User: A tyrosine stands on one of the strands that form the site on chemotaxis protein CheX, from a Leptospiraceae bacterium. I have a 64-residue minibinder for that site.

Target: MKSEYIQPFIKASQHALQHLCQIDIAAGSPALFETDRDFHDVSAIIGLAGEVTGAVALSFTTAGCLAASQAFTGIASSTVDDVAVDAIGELVNVIAGNAKEDLIQFKIYISLPNIVFGHHDLRFPRDTPAITVPMQSRQTEDFNLLVALKTPPQ

Starting binder: MKKYLVNVKVYDDDGEEEFSFIIEVDDDADDDEVRNYIKAQAAALLVVVPPKGDVEVEIEYKEL

A model of the two together, with the target as the first chain:
């Protein structure tokens, strides 16, 4: 996967967290996704179809999910409730939507957000390379941005 | 809104899995839009349903 296809998702993540949550985040080094290493307690997932297929996800610890939800909504949650679920769903939706618009050379359709919590694994098809980008902040818990894209041959 | 019942069959090294869902799209969505929204939703669900090895996916849908 070329870095030019990952960068719109990184930029959209930083922009969304700054504008919706007032949180500054920095991207760590992208790495190949590893199921045993890169999963967390809560994931917000959007599927991609059209000229680019795959998925984008935000993966949080429970504490990170609750912190992001409170920053977004102003409402404190003590568990992963409907407020927290809706908040992280909207975050991933804005990220996917903005990144899709920056990939102007491709016609891309995005799903609605899908939220998974509890112990879970994430896996991607062998033909769809997946990258983990650690997203780091001094203001909140770290989380992972997961990007899996299959692009058409050039 | 119009509704579609979607059935997804997933074939991997361990065998066959099958699941279904309902999706709603705008009444004015054309056939290509309906197909692509269904594919996007299926892609999201397949990330959570962990296929093993080489994977083949079949999607069928019907308007309700």

How do they meet?

Expert: All structures and outcomes here are model predictions, not experimental findings. The binder lays a helix across the target's strands. Its E33, N36 and Y37 gather around that tyrosine, Y109, while A40 and Q41 meet the target's S111. Farther along, the binder's V47 and P50 reach the target loop containing R123.

User: Call the best design so far the template. How does a candidate with the replacements E16V and N36H stack up against it?

Expert: Roughly level in predicted binding, so the template stays. The binder's H36 still rests on the target's Y109 and G50, but lacks the hydrogen bond N36 makes to the G50 backbone. Packing may compensate. Position 16, on a binder strand, makes no lasting contact either way.

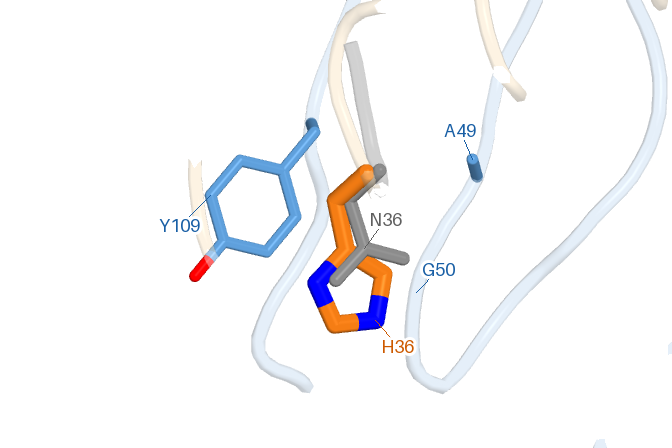
N36H beside the target's A49, G50 and Y109, with the old side chain gray, the new one orange and target residues blue. Each close-up shows one of several predicted models, with close polar atoms joined by dashes; a bond that most other predictions lack is treated as absent in the text.

User: Is Q41F a stronger binder, a weaker one, or no change?

Expert: A much weaker one, by prediction. The binder's Q41 lies against the target's S111 and hydrogen-bonds to N114. With phenylalanine, no reliable bound arrangement emerges. A bulky ring unable to form that bond probably suits this polar patch poorly.

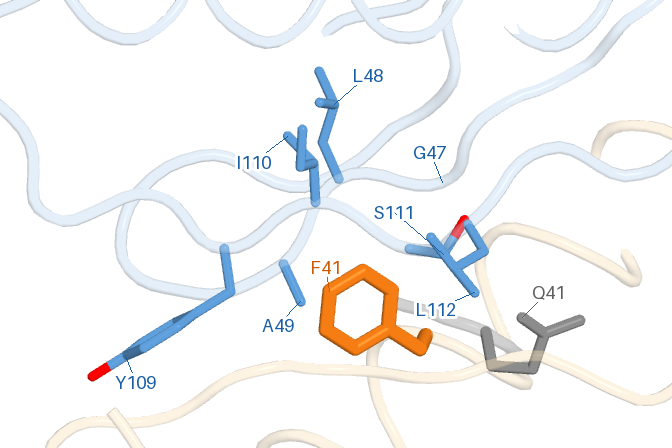
Q41F with the target's G47 to A49 and Y109 to L112.

User: Does A40L impair binding?

Expert: Yes, severely in the model, which cannot place this candidate with confidence. The binder's A40 nestles against the target's L48, I110 and S111. Leucine matches that largely greasy setting, but there may be room for little more than a methyl group.

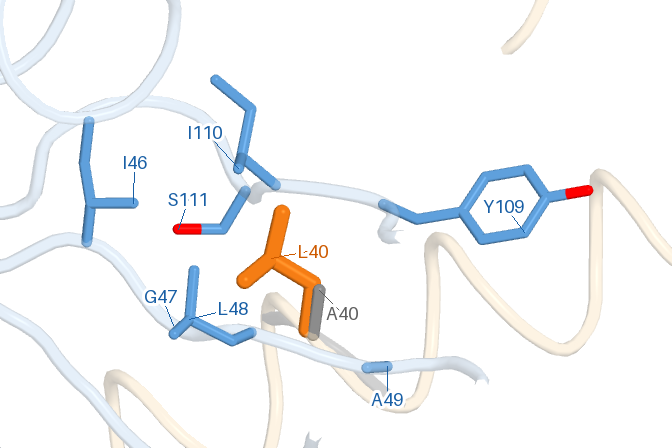
A40L, laid onto the template's pose, among the target's I46 to A49 and Y109 to S111.

User: Is E33D an upgrade?

Expert: Yes, a predicted upgrade, and it becomes the template. The binder's E33 only leans on the target's Y109. D33 keeps that contact, hydrogen-bonds to the tyrosine and forms a salt bridge with the target's K107. The charge is unchanged, so the shorter side chain seems to position it better.

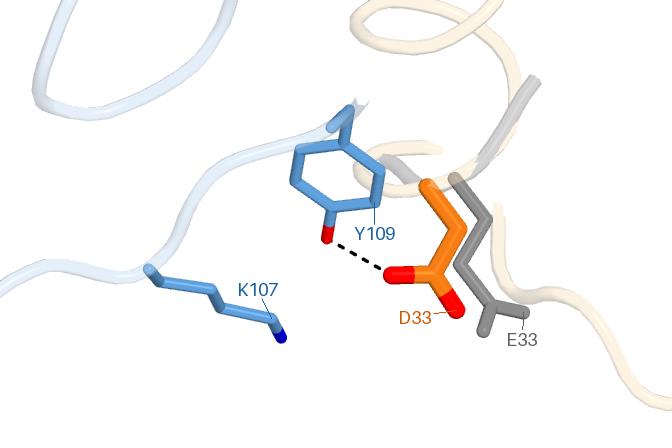
E33D with the target's K107 and Y109.

User: Could Q41H with D54E weaken the interaction?

Expert: Unlikely; it is expected to stay similar, and neither is adopted. The binder's H41 remains against the target's S111, exchanging the hydrogen bond to N114 for one to the L112 backbone. A ring that can hydrogen-bond appears acceptable here. Binder position 54 has no persistent partner in either form, while V48 gains contact with the target's I45.

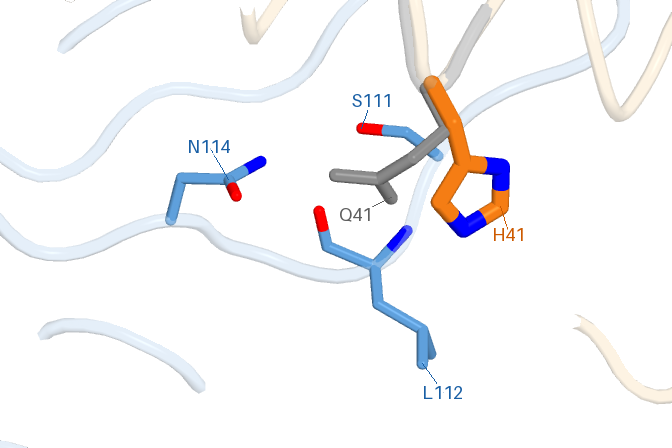
Q41H with the target's S111, L112 and N114.

User: True or false: A40M would boost affinity.

Expert: False; predicted affinity drops sharply, and no dependable complex forms. Methionine is more flexible than leucine, yet apparently it too cannot fit where alanine meets the target's L48, I110 and S111.

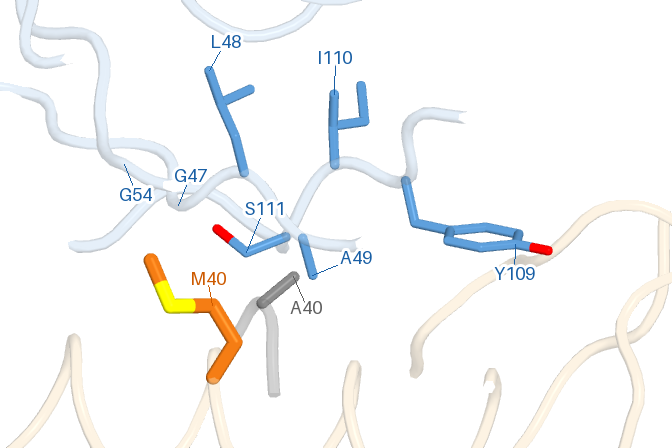
A40M near the target's G47 to A49, G54 and Y109 to S111.

User: How does V47W compare with the template?

Expert: Behind it in computed binding. The binder's V47 touches the target's I45, L122 and F124, and pairs backbone to backbone with R123. Tryptophan keeps I45 and L122 and reaches A55, A57, L146 and A148, but loses F124 and the backbone bond. The extra hydrophobic reach seemingly fails to repay that loss.

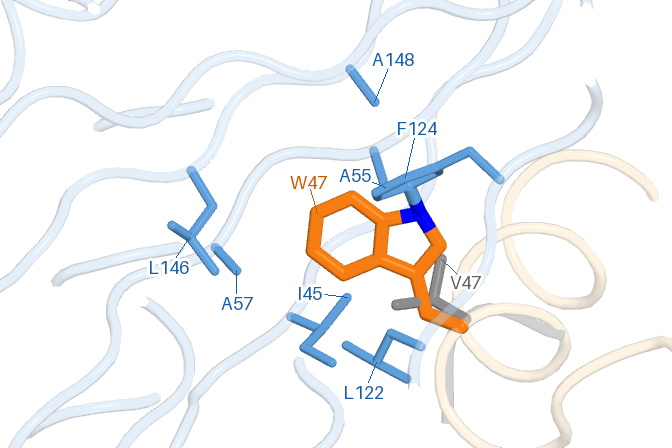
V47W among the target's I45, A55, A57, L122, F124, L146 and A148.

User: Where does Q41D with A44T fall: stronger, weaker or unchanged?

Expert: Far weaker, the prediction says. The binder's D41 stays on the target's S111 but loses the hydrogen bond to N114. In the same helix, A44 only grazes the target, whereas T44 presses on its I45 and I46. A lost bond and crowding by branched threonine could both contribute.

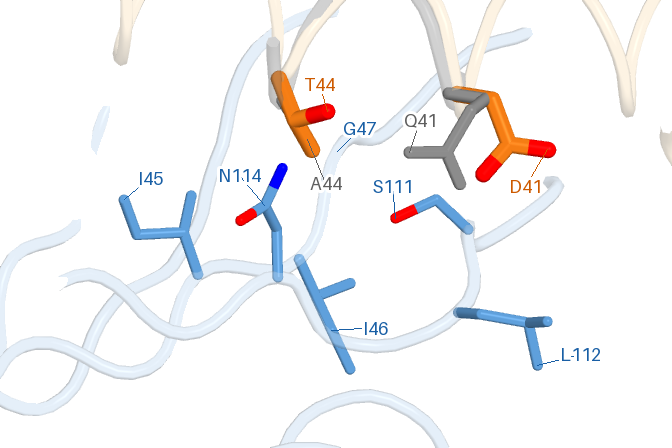
A44T and Q41D with the target's I45 to G47, S111, L112 and N114.

User: Is binding impaired by V48W?

Expert: Yes, it is predicted to suffer. The binder's V48 sits against the target's V116. Tryptophan gives that up and merely brushes D121 and R123, suggesting that the large ring finds no comparable hydrophobic seat.

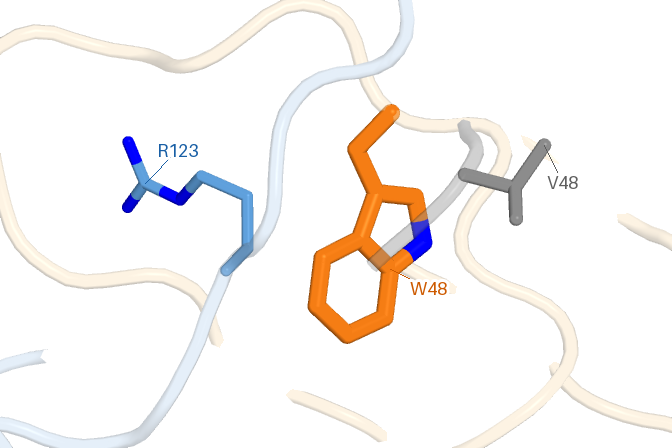
V48W near the target's R123, with the old binder laid onto the new pose.

User: Would N36D with Y37V be an upgrade?

Expert: No, a steep predicted downgrade, without a trustworthy binding mode. Both original binder residues lie against the target's Y109. Aspartate lacks the amide that lets N36 donate a hydrogen bond, and valine lacks the broad aromatic face of Y37. Their separate effects are unknown.

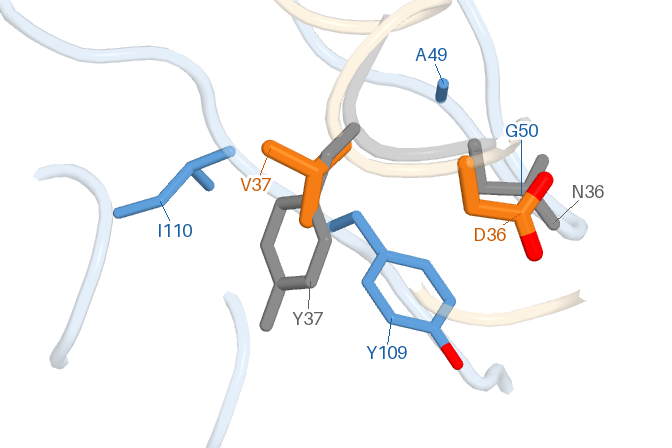
N36D and Y37V with the target's A49, G50, Y109 and I110.

User: Might Q41D with L46H weaken the interaction?

Expert: Yes, the model suggests it does. The binder's D41 again touches the target's S111, this time bonding to the L112 backbone instead of N114. Binder position 46 only skims the target's R123, before and after. Both candidates carrying Q41D lose ground, which casts suspicion on aspartate, though neither isolates it.

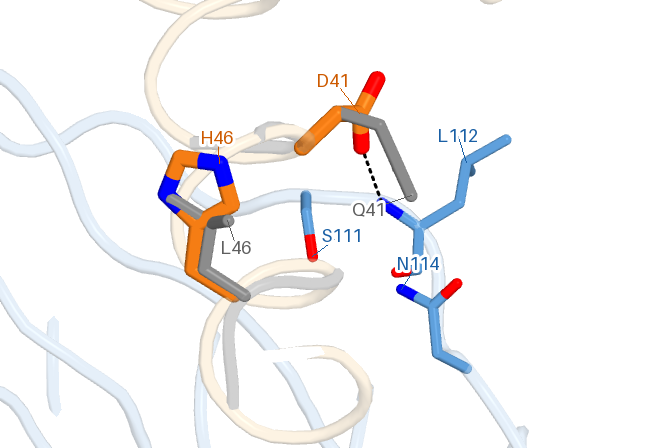
Q41D and L46H, with the target's S111, L112 and N114.

User: True or false: D32E with P50L would raise affinity.

Expert: True, predicted affinity goes up, and both enter the template. In the binder's loop, P50 contacts only the target's R123, while L50 spreads across R123, F124 and P125. Binder position 32 stays at the fringe of the target's Y109. The wider nonpolar contact is a plausible explanation, although the replacements are not separated.

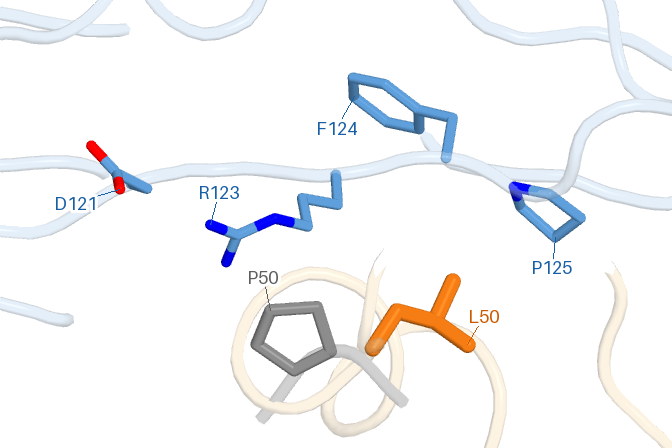
P50L with the target's D121, R123, F124 and P125.

User: How does A44N with V48D measure up?

Expert: Far behind in predicted binding, with no credible docked arrangement. In this template, the binder's A44 lightly touches the target's strands around G47, and V48 grazes its I45, V116, D121 and L122. Asparagine may crowd the strands, while aspartate brings negative charge near greasy residues and another acid. Either could be responsible.

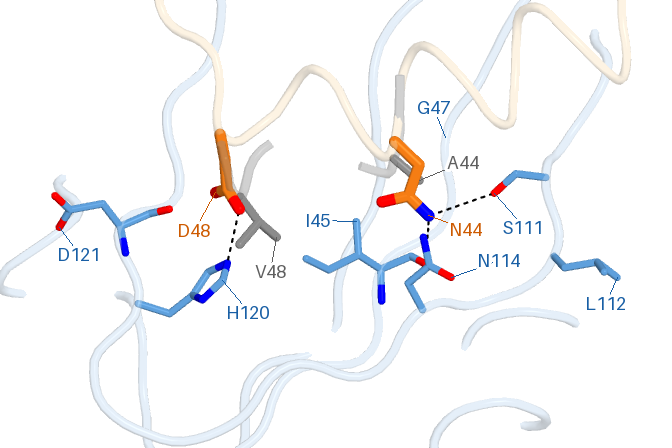
A44N and V48D with the target's I45, G47, S111, L112, N114, H120 and D121.

User: Sort K39Q with L45A: stronger, weaker or no change?

Expert: No change is predicted, and the template stands. These binder helix positions make only glancing contact, 39 with the target's A49 and 45 with N114, before and after. Nearby, the binder's Q41 switches its hydrogen bond from the target's N114 to the L112 backbone, and the backbone of A44 bonds to N114. The exchange appears about even.

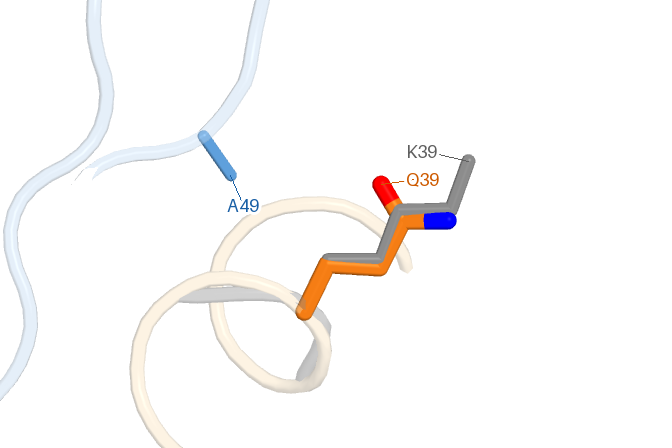
K39Q beside the target's A49.

User: Do A40N and D54V impair binding?

Expert: Yes, heavily by prediction, leaving the binder's placement uncertain. Asparagine puts a larger, polar group where alanine fits against the target's L48, I110 and S111. Valine removes a salt bridge that the binder's D54 makes with the target's R126 in this template. Earlier results at position 40 implicate A40N, but the lost charge may matter too.

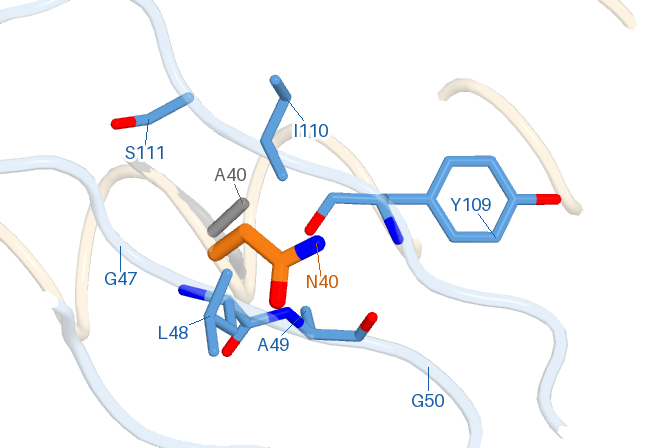
A40N, laid onto the template's pose, with the target's G47 to G50 and Y109 to S111.

User: Is D33E with V47F an upgrade?

Expert: No, a large downgrade in the model. The binder's E33 forfeits the bonds to the target's K107 and Y109, undoing an earlier gain. F47 keeps the target's I45 and F124 and adds A55 and A148, but loses L122 and the R123 backbone bond. The binder's L50 also slides from the target's F124 and P125 to D121 and L122. Both ends of the interface seem disturbed.

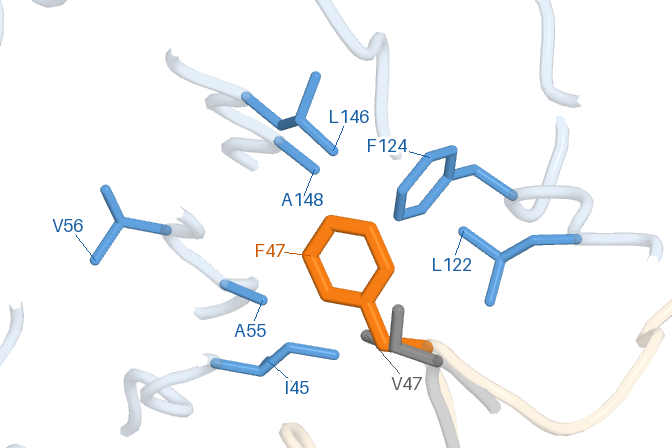
V47F among the target's I45, A55, V56, L122, F124, L146 and A148.

User: Could A40Q weaken the interaction?

Expert: Yes, it is expected to weaken it greatly, and no convincing complex appears. Polar glutamine fares like greasy leucine and methionine, so size is the likely problem against the target's L48, I110 and S111.

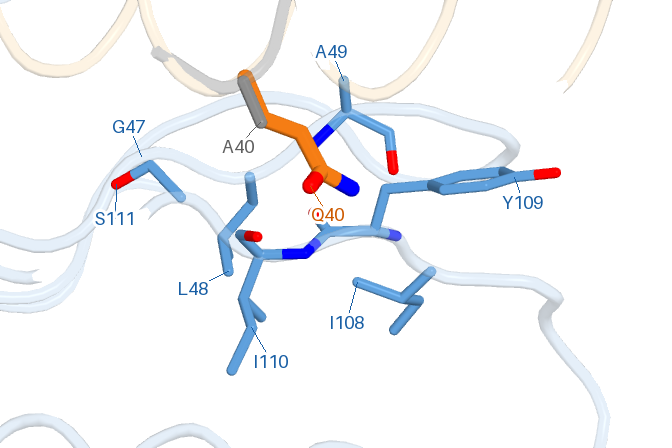
A40Q, laid onto the template's pose, with the target's G47 to A49 and I108 to S111.

User: True or false: E18I with G53D would boost affinity.

Expert: True, computed affinity rises, and the pair joins the template. The binder's G53 has no stable partner, but D53 settles against the target's P125 and R126, binding the arginine through both a salt bridge and a backbone hydrogen bond. The binder's L50 gains a backbone bond to the target's R123, although D33 loses its salt bridge to K107. The loop contacts probably explain the gain, but an indirect effect of I18, which makes no regular target contact, remains possible.

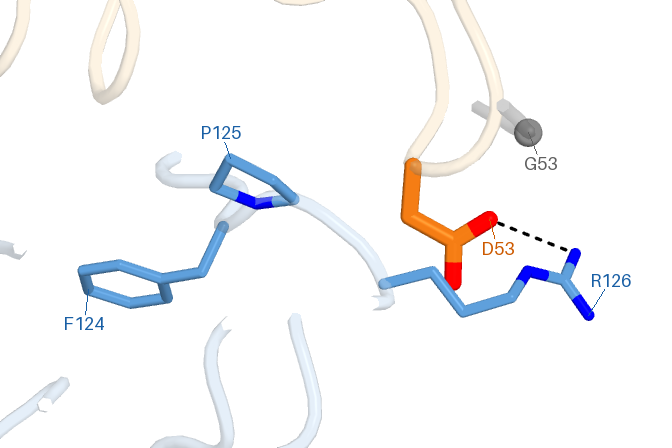
G53D with the target's F124, P125 and R126.

User: How does D33N with V47K stack up?

Expert: Far behind the template in predicted binding, with no well-defined bound position. Asparagine removes the binder's negative charge beside the target's Y109. Lysine puts a long, charged chain where valine meets the target's I45, L122 and F124. Burying that charge would be costly, though either replacement could contribute.

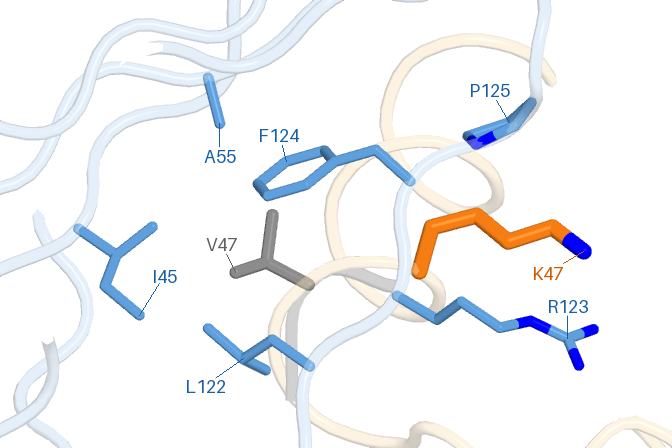
V47K with the target's I45, A55 and L122 to P125.

User: Which design comes out best overall?

Expert: The template carrying E18I, D32E, E33D, P50L and G53D. It is predicted to bind far better than the start, with a confidently modelled interface.

Final binder: MKKYLVNVKVYDDDGEEIFSFIIEVDDDADDEDVRNYIKAQAAALLVVVLPKDDVEVEIEYKEL

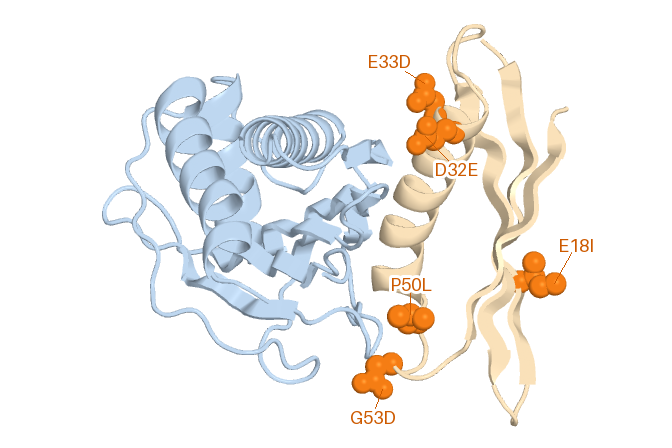
The final complex, with the target pale blue, the binder pale orange and side chains that differ from the start as orange spheres.

User: What does this target want from a binder?

Expert: The predictions favor a close-fitting helix with a loop that extends the contact. Around the target's Y109, they prefer aspartate to glutamate at binder position 33, supported by N36 and Y37, though histidine at 36 appears tolerable. Position 40 favors alanine, as every larger residue tried does far worse, and alanine is also the safer choice at 44. Position 41 suits glutamine or histidine, able to hydrogen-bond near the target's S111, rather than phenylalanine or, probably, aspartate.

Compact, hydrophobic valines are favored at binder positions 47 and 48, with V47 keeping its backbone bond to the target's R123. In the binder's loop, the best design sets L50 against the target's R123 to P125, and the acidic D53 and D54 against R126. The predictions argue against added bulk at 40, and against large rings or, less certainly, charges at 47 and 48.